# Side-chain changes in a minibinder against a bacterial MaoC-like domain-containing protein

The binder covers a largely helical surface of a bacterial MaoC-like domain-containing protein, where aliphatic and basic side chains lie beside loops bearing aromatic residues. The binder itself has 75 residues and three helices.

Target sequence: MKQTDQRPGWRDYPQKYWQQVEDGEQLPGLELPIDYKRIVLNAASTWDWFPGHHNPEYARAQGQENIYASTILFHGVVDRLVTDWAGPRAFIVRRGIRMQQSVYPGDTLSAQGQVTRRYRDDAGSALADIEIELRTERGVCVPATVTARLPEQGDVE

Starting binder: MNFFFFFSERILEVMTDEQLEELAEILDKISEYLEKIADSDDDEGSEESFEKFIEKPEELAALLAEIAMEAWESQ

Computed backbone of the complex, before any changes:
């Protein structure tokens, strides 16, 4: 299928509205195979020069078993998980991640998320808090949290 | 929607092991020159390493553009 043929614009993609969000709602999960090429490409394309992401001898000298994924990759996965669920008009207000374990070539990275609450803050913003875990075969590697602002039903943008 | 994620998956499909090695080598050189600049006590040595360093991001960008174009043309 060619790039522009039958493909919708951003306004045609599904949009989650704040009123539709429920506490405890599960986000659709995603899985990404993490191979050597993905780790190197991510580092190169984000101008991340740290040799642990592309030089295995350097990584092993640092005590890692191989080259390993940059934290930039994890931020991207978290953002994708949330925006795939929330739609193009959502805005990530806050994101926090914590690195517990490295991710290496050959791992499959899975992302799961759940809405912990839907609420308004003191300024009246329509928000959802989401708890997220990125996991591999070794267990949880990146616990994360996101607060997203969502459009409300009836808003014009 | 993140069209870049879709395009990057195609890039991974078409990228050869030779191109991967080339990317890694450019990244190695960038890191090497940065280390030389940081460790040099000799102004002349730091200047040469800086000159080589600043050429490498252009080389990296050109290689990424080449791979992206191949991915685009192979769709």

All structures and binding effects here come from model predictions, and experiments might show otherwise. Each step changes the incumbent, the best binder so far, and is compared with it.

## Step 1: phenylalanine 5 to aspartate, alanine 24 to isoleucine

Predicted affinity is higher, and this pair enters the incumbent. In the first helix, Phe5 lay against target Gly76 and Arg80; Asp5 forms a salt bridge with Arg80, despite the like charge of target Asp84 nearby. In the second helix, Ile24 packs against target Val40, which alanine hardly reached. Either charge pairing or better hydrophobic filling could be responsible.

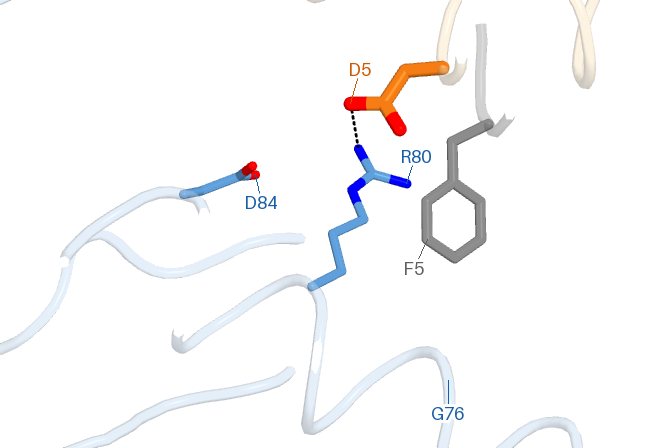
Phenylalanine 5 to aspartate, with the old side chain gray, the new one orange, and target Gly76, Arg80 and Asp84 blue. The close-ups each come from a single predicted structure, whose polar contacts are dashed; the discussion ignores those that don't recur across predictions.

## Step 2: leucine 20 to methionine, phenylalanine 53 to asparagine

Computed binding goes down sharply. Met20, in the second helix, keeps leucine's contacts with target Lys37 and Val40 and adds Tyr36. In the third helix, Asn53 loses phenylalanine's packing against target Trp49. That lost aromatic contact is a plausible cause, though methionine may contribute.

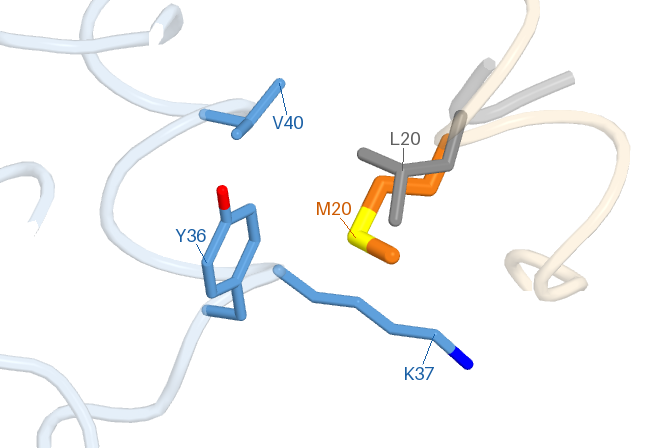
Leucine 20 to methionine, beside target Tyr36, Lys37 and Val40.

## Step 3: leucine 60 to asparagine

This change is predicted to be strongly deleterious. Leu60, in the third helix, packed against target Ala44 and Trp47, whereas asparagine hydrogen-bonds to the Ala44 backbone. The polar bond apparently cannot repay the loss of hydrophobic packing.

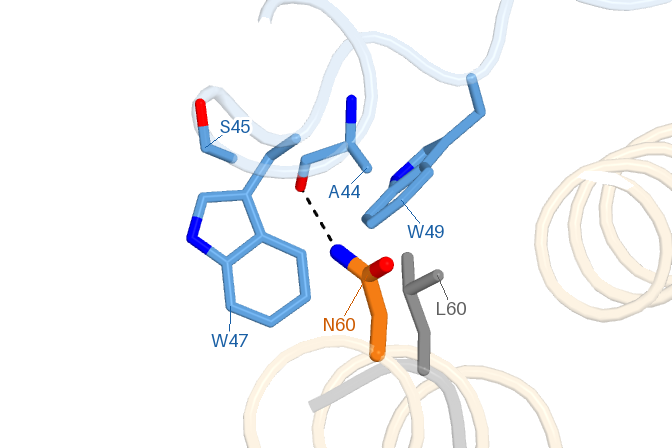
Leucine 60 to asparagine, near target Ala44, Ser45, Trp47 and Trp49.

## Step 4: leucine 12 to asparagine, leucine 60 to phenylalanine

The variant is expected to be a much weaker binder. Leu12, in the first helix, rested on target Lys37, Arg38 and Leu41, and Leu60 on target Ala44 and Trp47. The new complex cannot be modelled reliably, so its contacts are unknown. Polarity at 12 or excess bulk at 60 might be responsible.

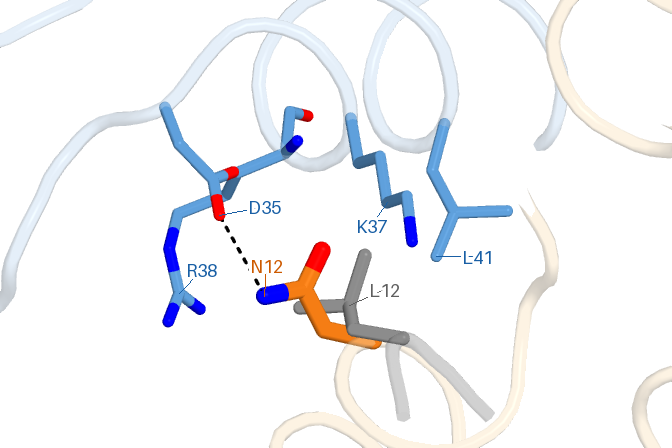
Leucine 12 to asparagine, with target Lys37, Arg38 and Leu41.

## Step 5: leucine 27 to phenylalanine, aspartate 28 to arginine

Predicted affinity is far lower. Phe27, in the second helix, touches more of the target, including Val40, Ala43 and Trp49, but loses leucine's backbone hydrogen bond to His54. Arg28 forfeits aspartate's hydrogen bonds to target His54 and Asn55. Broader packing seems unable to offset the disrupted polar contacts.

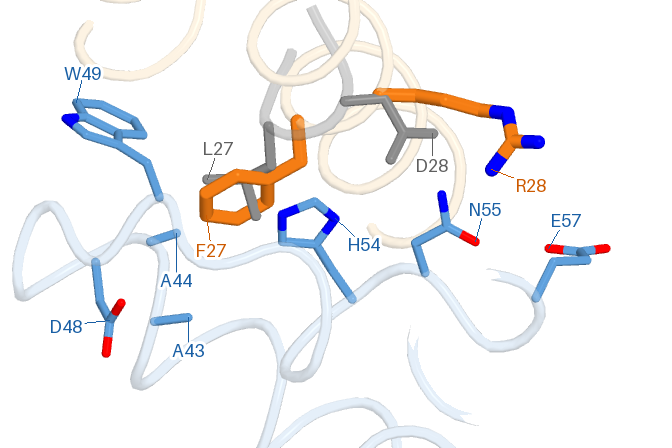
Leucine 27 to phenylalanine and aspartate 28 to arginine, facing target Ala44, Trp49, His54 and Asn55.

## Step 6: asparagine 2 to lysine, aspartate 28 to leucine

Together these are predicted to weaken binding greatly. Near the binder's N-terminus, Lys2 trades contact with target Tyr13 for a hydrogen bond to Thr83. Leu28 lies against target His54 and Asn55, but its side chain cannot hydrogen-bond, which may leave their polar groups unsatisfied.

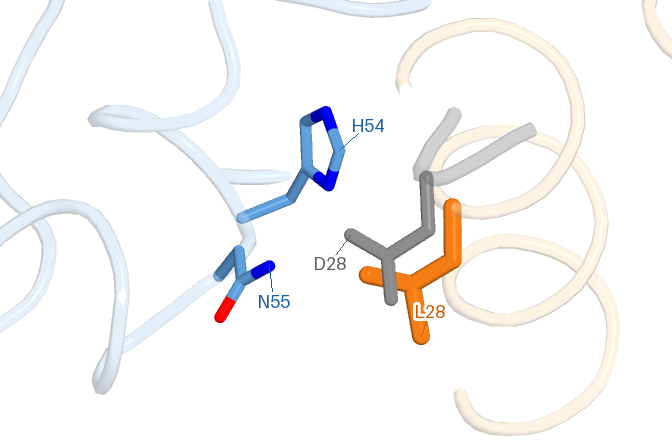
Aspartate 28 to leucine, against target His54 and Asn55.

## Step 7: proline 57 to valine, alanine 61 to asparagine

Computed binding goes up, and both third-helix changes are kept. Pro57 touched target Trp49, while valine reaches Trp47 as well. Asn61, like alanine, only grazes Trp47 at this stage. Wider contact with the tryptophans may help, as may replacing a helical proline.

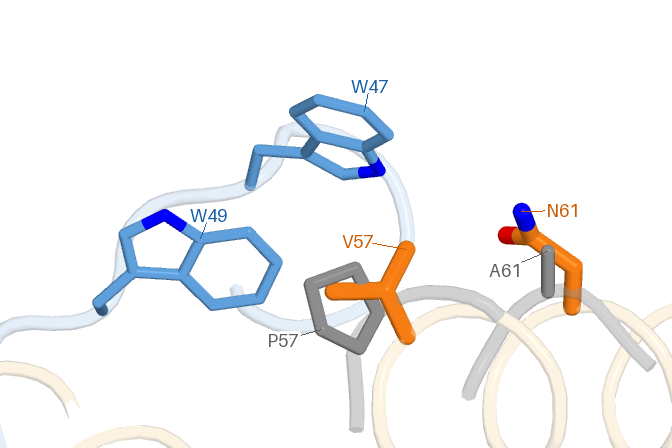
Proline 57 to valine and alanine 61 to asparagine, beside target Trp47 and Trp49.

## Step 8: glutamate 9 to aspartate, leucine 20 to methionine

The pair is predicted to be deleterious. Asp9, in the first helix, loses glutamate's salt bridge with target Arg38, presumably because it is a carbon shorter. Met20 matches leucine's contacts with target Tyr36, Lys37 and Val40. The broken bridge is the visible loss, but methionine also appeared in step 2 and cannot be cleared.

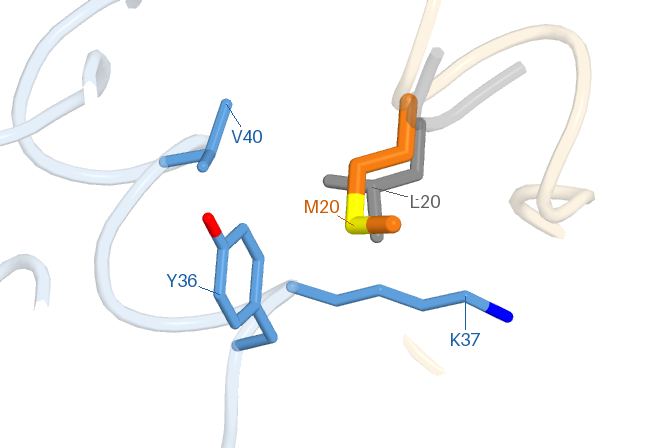
Leucine 20 to methionine, with target Tyr36, Lys37 and Val40.

## Step 9: aspartate 28 to asparagine, isoleucine 30 to alanine

This variant is expected to be a stronger binder and becomes the incumbent. Asn28 preserves the hydrogen bonds to target His54 and Asn55, suggesting that they need no negative charge. Ala30 still touches target Trp49. These similar local contacts do not explain the gain, although farther away binder Asn2, Phe3 and Phe6 pick up target Asp84, Trp10 and Arg7, respectively.

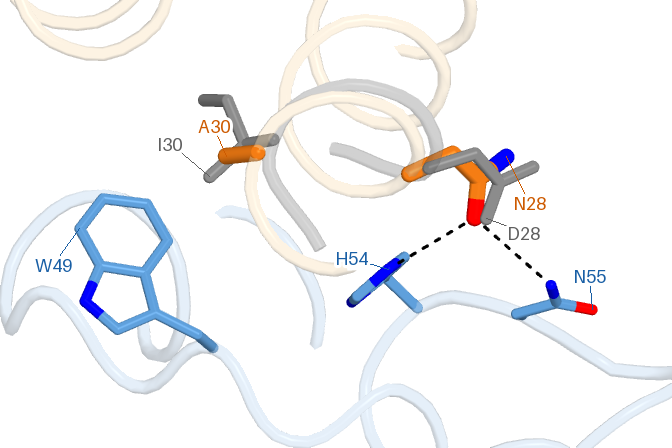
Aspartate 28 to asparagine and isoleucine 30 to alanine, near target Trp49, His54 and Asn55.

## Step 10: phenylalanine 6 to alanine, leucine 27 to histidine

Predicted affinity is much lower. Ala6, in the first helix, gives up packing against target Arg7 and Pro8. His27 stays against target Ala44, Trp49 and His54, but exchanges the backbone bond with His54 for a hydrogen bond to the target's Asp48 backbone. Both changes reduce hydrophobic surface, and either could be costly.

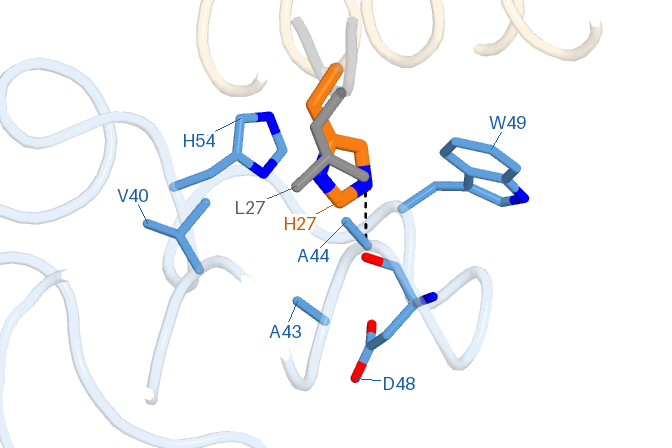
Leucine 27 to histidine, among target Ala44, Asp48, Trp49 and His54.

## Step 11: leucine 27 to alanine, glutamate 73 to proline

Computed binding goes down steeply. Ala27 retains contact with target Trp49 and His54 but loses Ala44 and the backbone bond to His54. Position 73 has no stable target contact before or after, though proline could disturb the end of the third helix. Every replacement of Leu27 loses that backbone bond, suggesting that leucine's shape suits the site, although none is tested alone.

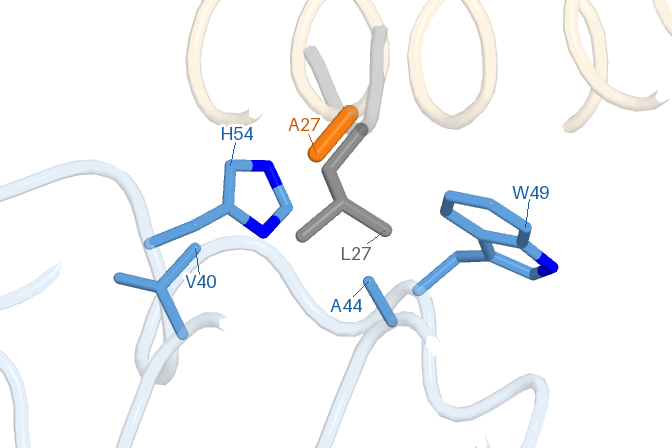
Leucine 27 to alanine, with target Val40, Ala44, Trp49 and His54.

## Step 12: serine 8 to phenylalanine

This single change is predicted to strengthen binding and is retained. Ser8, in the first helix, had no persistent partner, while phenylalanine packs against target Leu41 and Asn42. The ring probably covers surface that was previously unused. The gain comes even though binder Asp5 loses its salt bridge with target Arg80.

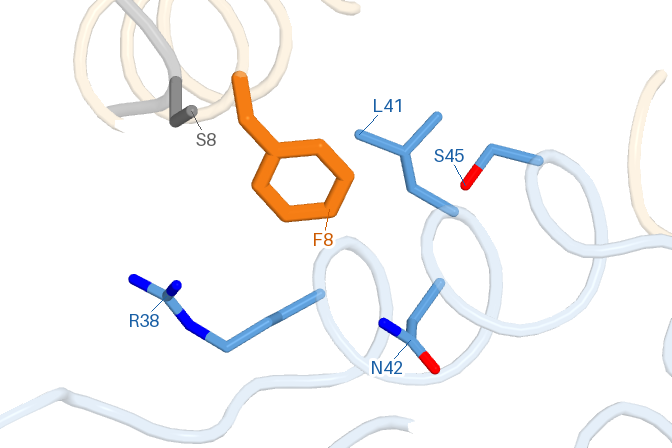
Serine 8 to phenylalanine, beside target Leu41 and Asn42.

## Step 13: phenylalanine 3 to isoleucine, valine 57 to alanine

A weaker binder is expected. Ile3, in the first helix, loses phenylalanine's contact with target Trp10, as does the unchanged binder Phe6. Ala57 still meets target Trp47 and Trp49, with a smaller side chain. Lost aromatic packing or thinner coverage of these tryptophans could account for the decline.

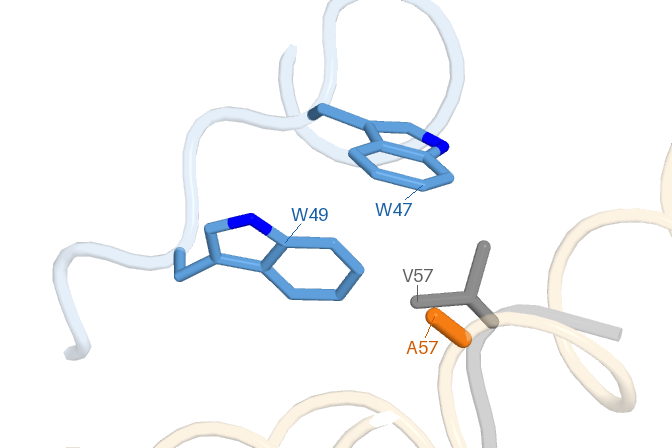
Valine 57 to alanine, against target Trp47 and Trp49.

## Step 14: phenylalanine 3 to threonine, leucine 64 to histidine

The combination is predicted to be highly deleterious. With Thr3, binder positions 3 and 6 again leave target Trp10. In the third helix, His64 touches target Ser45 instead of Ala44. The penalty exceeds that of step 13, perhaps because both replacements put polar groups at hydrophobic contacts.

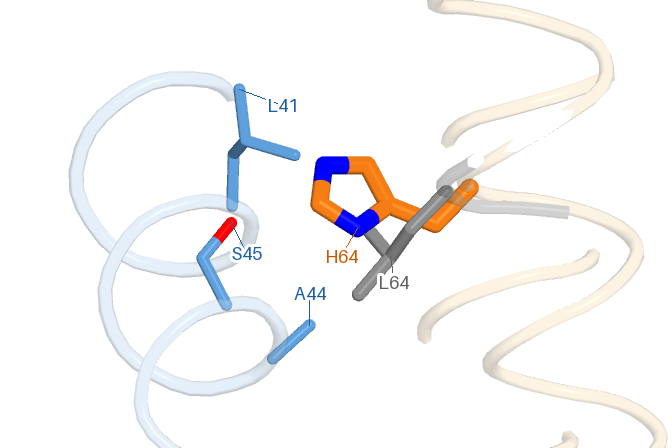
Leucine 64 to histidine, near target Leu41, Ala44 and Ser45.

## Step 15: asparagine 28 to arginine, serine 74 to glycine

Predicted affinity is lower. Arg28 only brushes target His54 and Asn55, losing asparagine's hydrogen bonds, and binder Leu27 loses its backbone bond to His54. Near the binder's C-terminus, Gly74 skims target Lys2, where serine had no lasting contact. As in step 5, arginine may be too long for this polar site.

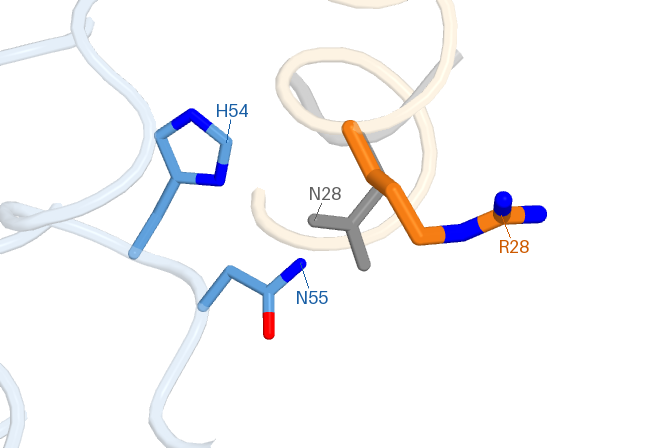
Asparagine 28 to arginine, facing target His54 and Asn55.

## Step 16: leucine 12 to methionine, aspartate 17 to glutamine

These changes are predicted to weaken binding. Met12 keeps target Arg38 and makes a backbone hydrogen bond to Lys37, but loses leucine's packing on Lys37 and Leu41. Neutral Gln17, in the second helix, gives up aspartate's salt bridge with target Lys37. Either loss could matter.

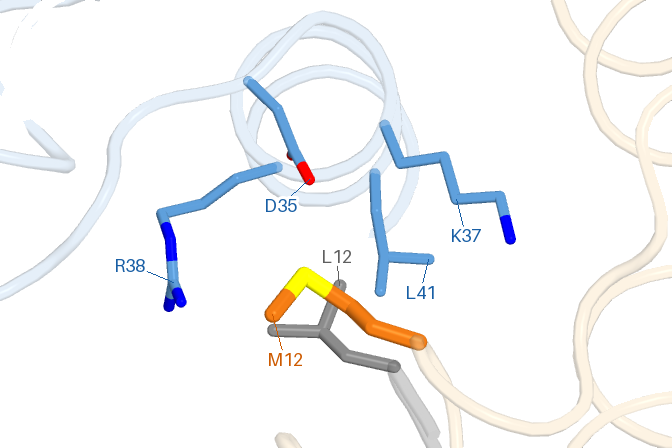
Leucine 12 to methionine, beside target Lys37, Arg38 and Leu41.

## Step 17: phenylalanine 8 to threonine, threonine 16 to glutamine

Computed binding goes down. Thr8 loses the packing against target Leu41 and Asn42, while binder loop position 16 remains at the fringe of target Lys37. Together with step 12, this suggests that a small polar residue at 8 leaves useful surface uncovered.

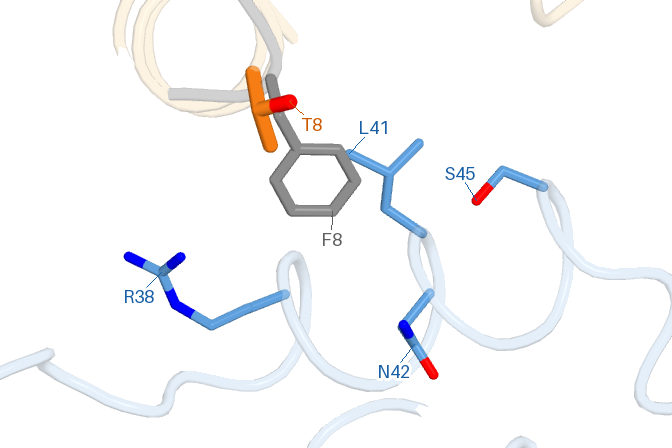
Phenylalanine 8 to threonine, with target Leu41 and Asn42.

## The final design and what the target wants

The best design is the incumbent from step 12, which also carries the changes of steps 1, 7 and 9. Its interface is modelled with confidence, and its predicted affinity is far higher than that of the starting binder.

Final binder: MNFFDFFFERILEVMTDEQLEELIEILNKASEYLEKIADSDDDEGSEESFEKFIEKVEELNALLAEIAMEAWESQ

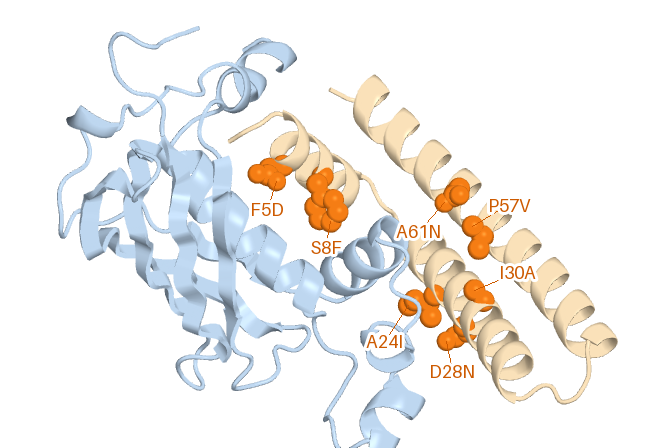
The final complex, with the target pale blue, the binder pale orange, and side chains that differ from the start as orange spheres.

The predictions favor hydrophobic cover along the target helix bearing Val40, Leu41 and Ala44, supplied by binder Phe8, Leu12, Leu20, Ile24, Leu27, Leu60 and Leu64. Evidence is most direct for Phe8 and Leu60, the only positions changed alone. The target's tryptophans also appear to want nonpolar partners: binder Phe3 and Phe6 at Trp10, Phe53 at Trp49, and Val57 at both Trp47 and Trp49.

Among polar contacts, the favored designs keep binder Glu9 and Asp17 paired with target Arg38 and Lys37, and a short hydrogen-bonding side chain, asparagine or aspartate, at binder position 28 facing target His54 and Asn55. The predictions argue against polar residues at the hydrophobic contacts, replacing Leu27, arginine or leucine at 28, and shortening Glu9 or neutralizing Asp17, although most of these cautions rest on paired changes.